The target was a Rap1a immunity protein domain-containing protein from Alcaligenaceae. Its binding site was a largely hydrophobic surface formed by helices and loops, and the binder was a nanobody of 126 residues.

Target sequence: MKLFVPLLSLAALTAQPALAAEPWTGAFWNEQCAPGAGGEASLGCSSFVMGAIDGMRVQSMATKTPLPFCAPGNVSTGRTVELFRQRLASRPQDHGLPAVVILVNALGEAYPCKQ

Starting nanobody: QVQLVESGGGLVQAGDSLRLSCAASGRTSSIKNMAWFRQAPGKEREFVAAIELSNGRTYYADSVRGRFTISKDNAKNTVNLRMNSLKSEDTAIYYCAASTLILLGVYAQPQAYEYWGQGTQVTVSS

This is the structural model for those sequences.
């Protein structure tokens, strides 16, 4: 009687996490800033955009280096988020870059500094 | 719209120097950054050096720091890479690249660059 014991290979089920885009990247914020049901940006998206702008303004003041955009002081959060969202949508080739690079180029195009 | 043409590659001995040039033509007024990348056989393309055209600020990969110098020629829309103390590991195809983006010092990612030259071979024999 030939004993044929099928060796059950215990393949270790390693749950590989899905590779999420890094939180610094345009790909991550393209997803996070996608419009909700009413077309509005999430609080997370709005907070990221305004925090990044405030950081750039603080750095500009601290180093006495001009901002690469010249937005009026009263530009709304909503307008700024929409410019960011539009740039993300129009330039998918940039999605591997830091989101703040995409944001600064969106603002520089919309609010160019004269000269 | 922008064309980049590399020149100056060739075969040299370890310890030698070589100067690469990249000439930009076409609608060059929007170019904000130029860079050199290199690719050895079987490896990914890697960053070598970059220059911001408006202010002349330069950036270097650690592997070339102190040996390579990127510079621009203001009269000619050209960017040069002077390579000193060449080593066999510097053997690669060297590519010129250009970007219209404000990069905020994020110069080492190939996806930041919209325009690429055809490459010039540099071979360093020991």
């Amino acid at each position: 009687m030939k004993l044929f014991v099928p060796l059950l290979s215990l393949a270790a089920l390693t749950a590989q996490p899905a590779l999420a885009a890094e939180p610094w990247t345009g790909a991550f914020w393209n997803e996070q800033c996608a419009p909700g049901a009413g077309g509005e940006a999430s609080l997370g998206c709005s907070s990221f955009v305004m925090g990044a702008i405030d950081g750039m303004r603080v750095q500009s003041m601290a180093t006495k280096t001009p901002l690469p955009f010249c937005a009026p002081g009263n530009v709304s959060t909503g307008r700024t988020v929409e410019l960011f969202r539009q740039r993300l949508a129009s330039r998918p080739q940039d999605h591997g870059l830091p989101a703040v690079v995409i944001l600064v180029n969106a603002l520089g195009e919309a609010y160019p500094c004269k000269q | 719209q922008v064309q980049l043409v590399e020149s100056g590659g060739g075969l040299v001995q370890a310890g030698d120097s070589l100067r690469l040039s990249c000439a930009a033509s076409g609608r060059t007024s929007s170019i904000k950054n130029m860079a050199w990348f290199r690719q050895a056989p079987g490896k990914e393309r890697e960053f070598v050096a970059a220059i911001e055209l408006s202010n002349g600020r330069t950036y270097y990969a650690d592997s070339v720091r102190g040996r390579f110098t990127i510079s621009k020629d203001n009269a000619k829309n050209t960017v040069n890479l002077r390579m000193n103390s060449l080593k066999s590991e510097d053997t690669a195809i060297y590519y010129c690249a250009a970007s219209t983006l404000i990069l905020l010092g994020v110069y080492a990612q190939p996806q930041a660059y919209e325009y690429w030259g055809q490459g010039t071979q540099v071979t360093v024999s020991s």

Residues are numbered sequentially along each chain, without an antibody scheme. The nanobody's CDR3 loop covered the target's Pro68, Leu97, Pro98, Val100, Val101 and Val104, and made polar contacts with Arg91 and Asn105. All structures and binding effects were computed predictions, from which experiments might differ. Each candidate was built on and compared with the baseline, the best design so far, and its swaps were kept only if it did better.

## Leu101 to Arg

Swapping Leu101 to Arg greatly diminished predicted affinity. The leucine had rested against the target's Asn105, whereas the candidate could not be placed reliably on the target. Repulsion from target arginines such as Arg91 was a possible cause.

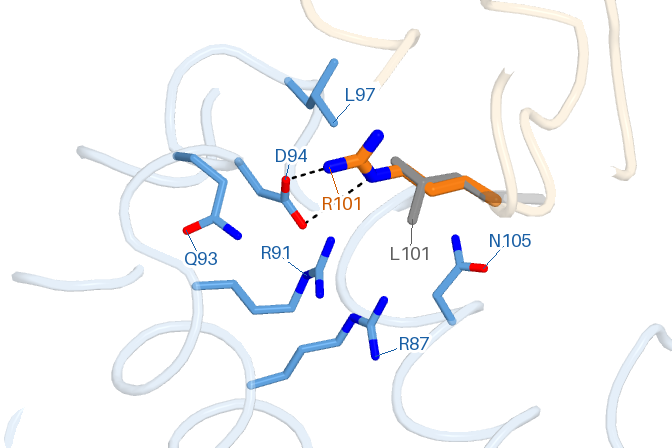
Binder Leu101 (gray) to Arg (orange), with target residues including Arg87, Arg91 and Asn105 in blue. Throughout, dashed lines are the polar contacts of just the one model drawn; the text follows the consensus of the predictions, so the two can differ.

## Leu101 to Tyr

When Leu101 to Tyr was introduced, binding was predicted to weaken sharply. No dependable pose remained to show whether contact with the target's Asn105 survived. As tyrosine is neutral, size or shape may have mattered more here than charge.

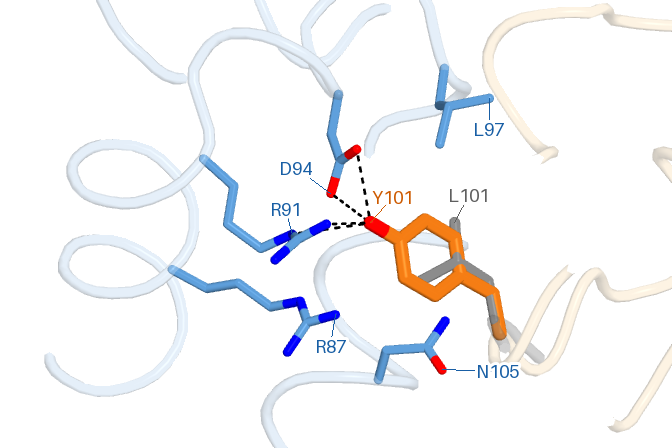
Leu101 to Tyr, with target Arg91, Leu97 and Asn105.

## Ile102 to Ser and Glu114 to Leu

The binder with Ile102 to Ser and Glu114 to Leu was a far weaker predicted hit than the baseline. Ile102 had lain against the target's Pro68, Val104 and Asn105, with a backbone hydrogen bond to Asn105, while Glu114 had formed a salt bridge with target Arg91. Removing both hydrophobic bulk and a complementary charge plausibly explained why the pose became uncertain.

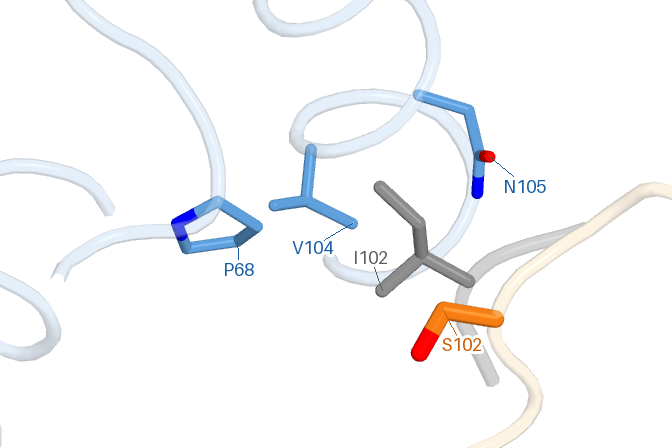
Ile102 to Ser, overlaid on the earlier pose, with target Pro68, Val104 and Asn105.

## Leu103 to Val and Ala112 to Trp

Carrying Leu103 to Val and Ala112 to Trp, the binder was expected to attach much less firmly. The original residues had only grazed the target's Val101 and Leu97, respectively. Such slight contacts did not explain why the candidate lacked a reliable pose.

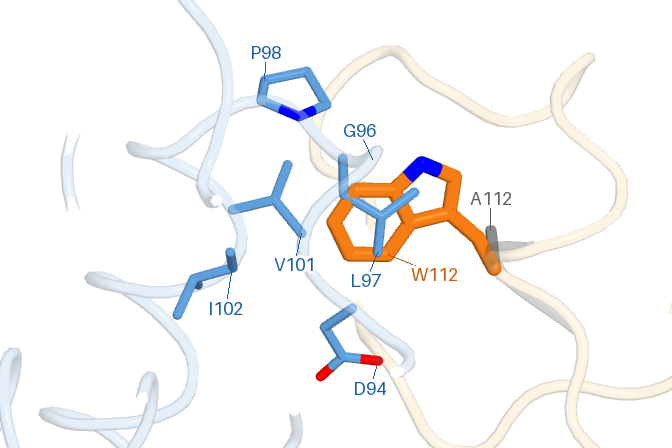
Ala112 to Trp, overlaid on the earlier pose, with target Asp94, Gly96 and Leu97.

## Leu103 to Asn and Val106 to Gly

With Leu103 to Asn and Val106 to Gly, the nanobody was predicted to bind far less avidly than the baseline. Its placement became uncertain. Glycine had no side chain to replace the packing of Val106 against the target's Pro98 and Val101, although the polar swap at 103 may also have contributed.

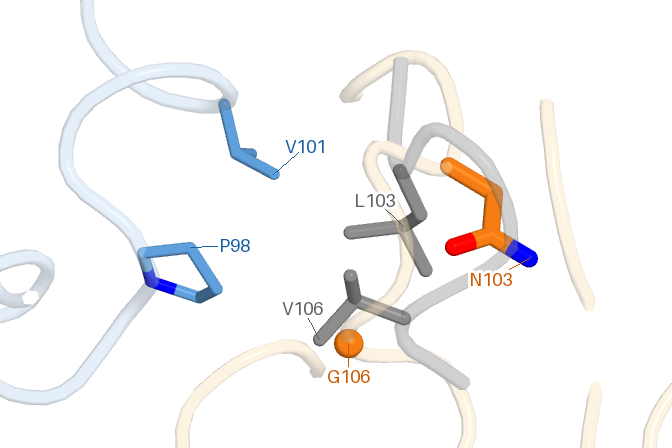
Leu103 to Asn and Val106 to Gly, overlaid on the earlier pose, with target Pro98 and Val101.

## Leu101 to Tyr and Ile102 to Tyr

The binding prediction for Leu101 to Tyr with Ile102 to Tyr was a large loss. Both aliphatic residues had met the target's Asn105, and no convincing complex formed with rings in their place. Since the swap at 101 had been very costly alone, little could be inferred about Tyr102.

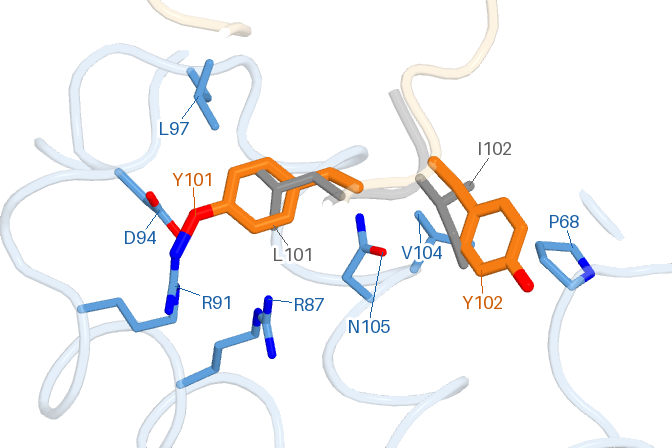
Leu101 to Tyr and Ile102 to Tyr, with target Pro68, Arg91, Val104 and Asn105.

## Leu103 to Tyr and Gln109 to Trp

Swapping Leu103 to Tyr and Gln109 to Trp diminished modelled affinity. Tyr103 gained packing against the target's Val104 and a backbone hydrogen bond to Asn105, while Trp109 added target Trp24 and Pro98 to the existing Leu97 contact. However, binder Ile102 gave up its packing against Pro68, Val104 and Asn105 and met the target's Glu109 instead. That displacement may have outweighed the new contacts.

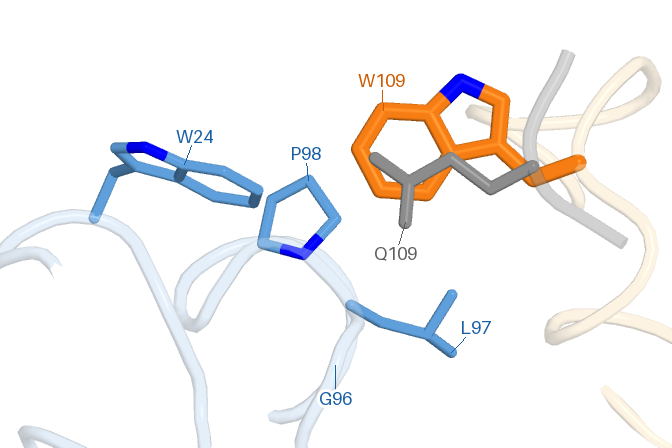
Gln109 to Trp, with target Trp24, Leu97 and Pro98.

## Leu101 to Phe and Leu104 to Tyr

When Leu101 to Phe and Leu104 to Tyr were introduced, computed binding weakened greatly. Leu104 had nestled against the target's Val100, Val101 and Val104, and Leu101 against Asn105. The candidate had no trustworthy pose, perhaps because one or both rings fitted poorly where leucine had sat.

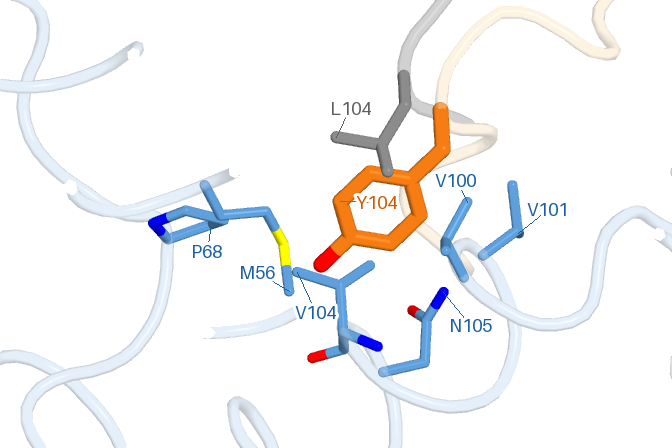
Leu104 to Tyr, overlaid on the earlier pose, with target Met56, Val100, Val101 and Val104.

## Leu104 to Val

The binder with Leu104 to Val was a weaker predicted hit than the baseline. The new side chain lost the target's Val100 and merely brushed its Val101 and Val104. Though still hydrophobic, valine was apparently too short to cover this patch.

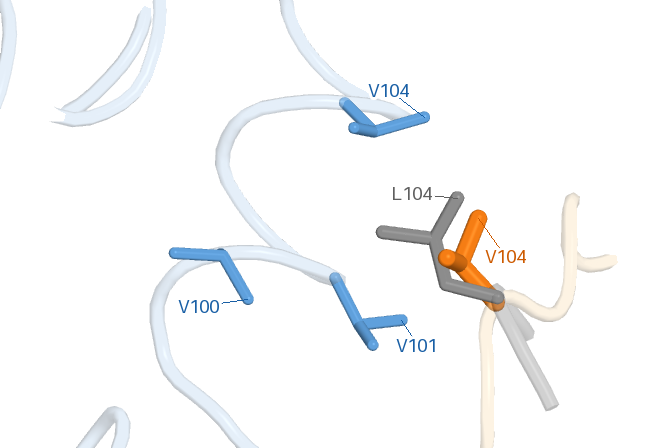
Leu104 to Val, with target Val100, Val101 and Val104.

## Gln109 to Met

Carrying Gln109 to Met, the binder was expected to attach more firmly. Methionine preserved the contact with the target's Leu97 and also reached Trp24. Its flexible, nonpolar side chain probably suited these neighbours better than an amide, which is costly to remove from water. This candidate became the baseline.

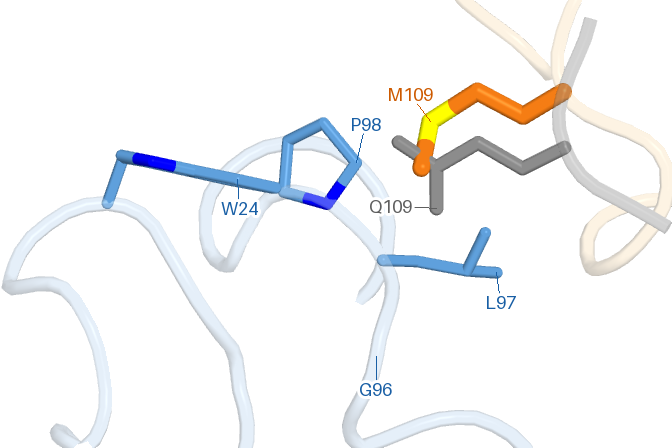
Gln109 to Met, with target Trp24, Leu97 and Pro98.

## Leu103 to Phe

With Leu103 to Phe, the nanobody was predicted to bind far less avidly than the new baseline. Leucine had scarcely met the target's Val101, yet replacing it left the pose unresolved. The contacts offered no explanation, though an effect on loop shape was possible.

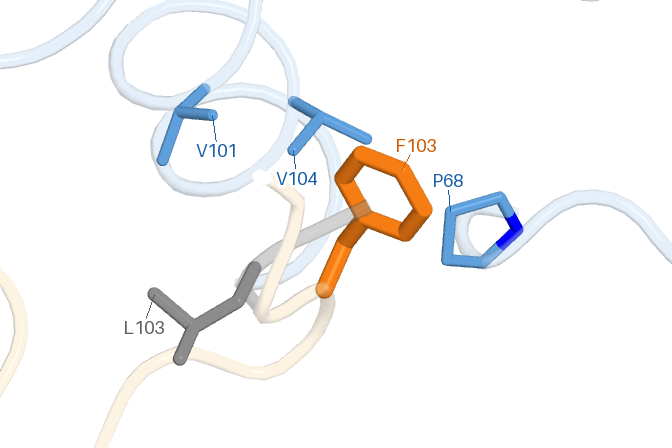
Leu103 to Phe, overlaid on the earlier pose, with target Pro68, Val101 and Val104.

## Glu52 to Asp and Val106 to Tyr

The binding prediction for Glu52 to Asp with Val106 to Tyr was a gain. In this baseline Val106 had packed only against the target's Pro98, whereas tyrosine spanned Pro98 and Val101. Position 52, in CDR2, made no consistent target contact before or after. The broader ring was therefore the likelier contributor, but neither swap was tested alone. Both entered the baseline.

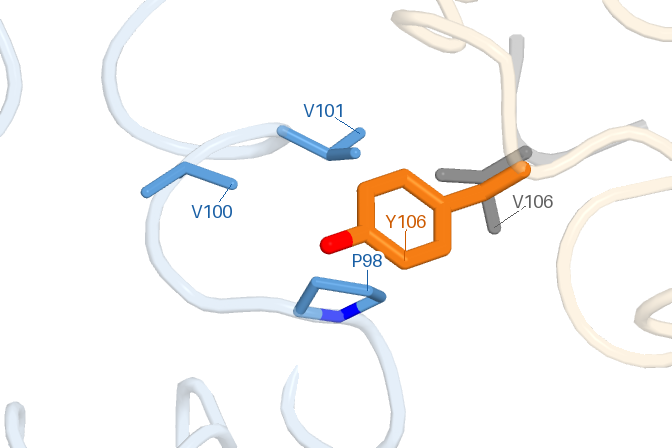
Val106 to Tyr, with target Pro98, Val100 and Val101.

## Ile102 to Leu

Swapping Ile102 to Leu diminished predicted affinity. Leucine kept the packing and backbone hydrogen bond at the target's Asn105 but lost Pro68 and Val104. Binder Leu104 also parted from target Val100, and binder Gln111 from target Leu97, suggesting that moving a single branch point had shifted the loop.

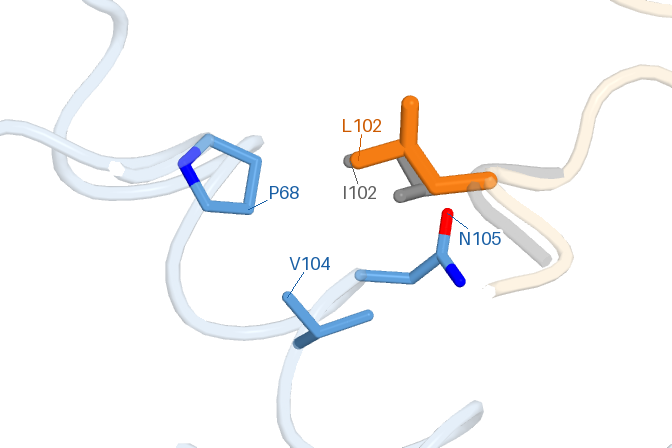
Ile102 to Leu, with target Pro68, Val104 and Asn105.

## Ile102 to Ser

When Ile102 to Ser was introduced alone, binding was predicted to weaken. Serine still met the target's Pro68 and held the backbone hydrogen bond, but no longer packed against Val104 or Asn105. It was probably too small and polar to replace isoleucine.

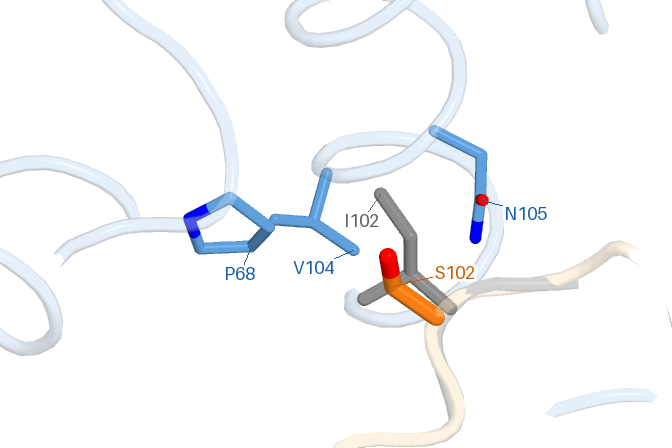
Ile102 to Ser, with target Pro68, Val104 and Asn105.

## Tyr106 to Phe

The binder with Tyr106 to Phe was predicted to be a hit comparable to the baseline. Both rings lay against the target's Pro98 and Val101, implying that the hydroxyl contributed little. Tyr106 was retained.

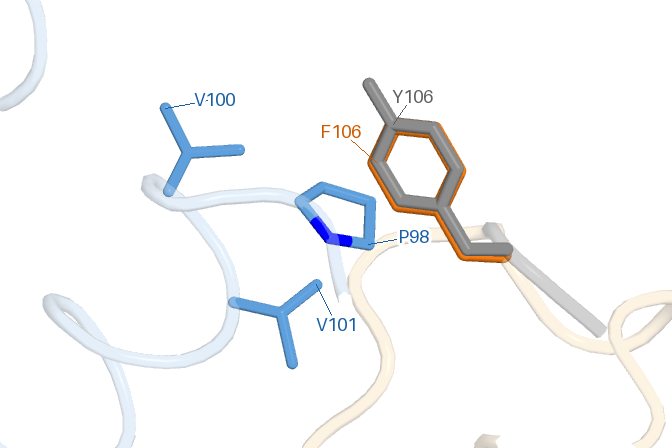
Tyr106 to Phe, with target Pro98, Val100 and Val101.

## Ile102 to Asn

Carrying Ile102 to Asn, the binder was expected to attach less firmly. The backbone hydrogen bond to the target's Asn105 persisted, but all packing at this position disappeared. That bond seemed insufficient without a fitting hydrophobic side chain.

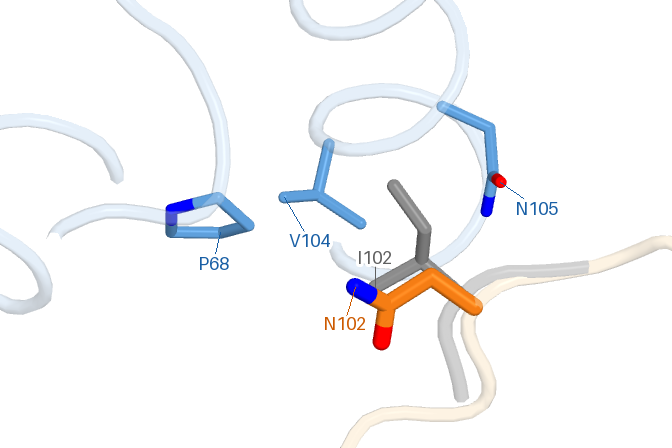
Ile102 to Asn, with target Pro68, Val104 and Asn105.

## The resulting design

The best design carried Glu52 to Asp, Val106 to Tyr and Gln109 to Met. It was predicted to bind far better than the starting nanobody, with a confidently modelled interface in which Met109 now lay against the target's Trp24 and Pro98.

Final sequence: QVQLVESGGGLVQAGDSLRLSCAASGRTSSIKNMAWFRQAPGKEREFVAAIDLSNGRTYYADSVRGRFTISKDNAKNTVNLRMNSLKSEDTAIYYCAASTLILLGYYAMPQAYEYWGQGTQVTVSS

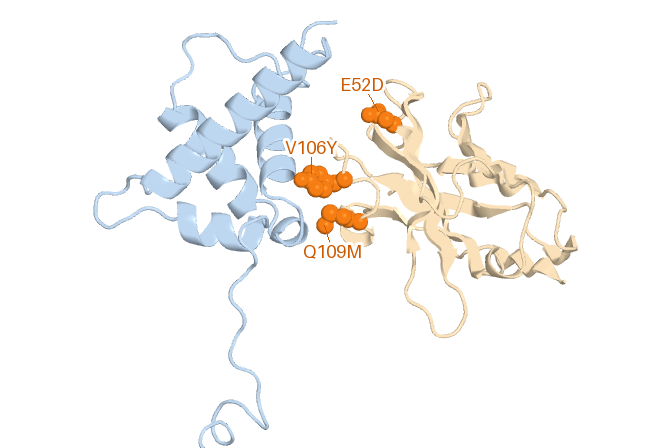
The final complex, with the target pale blue, the binder pale orange and the side chains changed from the start as orange spheres.

Overall, the predictions favored a closely fitted hydrophobic CDR3. Binder Leu101 met the target's Asn105, Ile102 covered Pro68 and Val104 while its backbone bonded to Asn105, and Leu104 had the reach for the target's valine patch. The preferred design also placed an aromatic ring at 106 and a flexible, nonpolar side chain at 109. Binder Gln111 against target Leu97 and the acidic Glu114 against target Arg91 completed the interface, although neither was varied alone.

The predictions disfavored arginine or aromatic residues at 101, polar or differently branched residues at 102, and shortening at 104. Every candidate that replaced Leu103 also fared worse, so slight contact with the target did not mark a position as safe to change.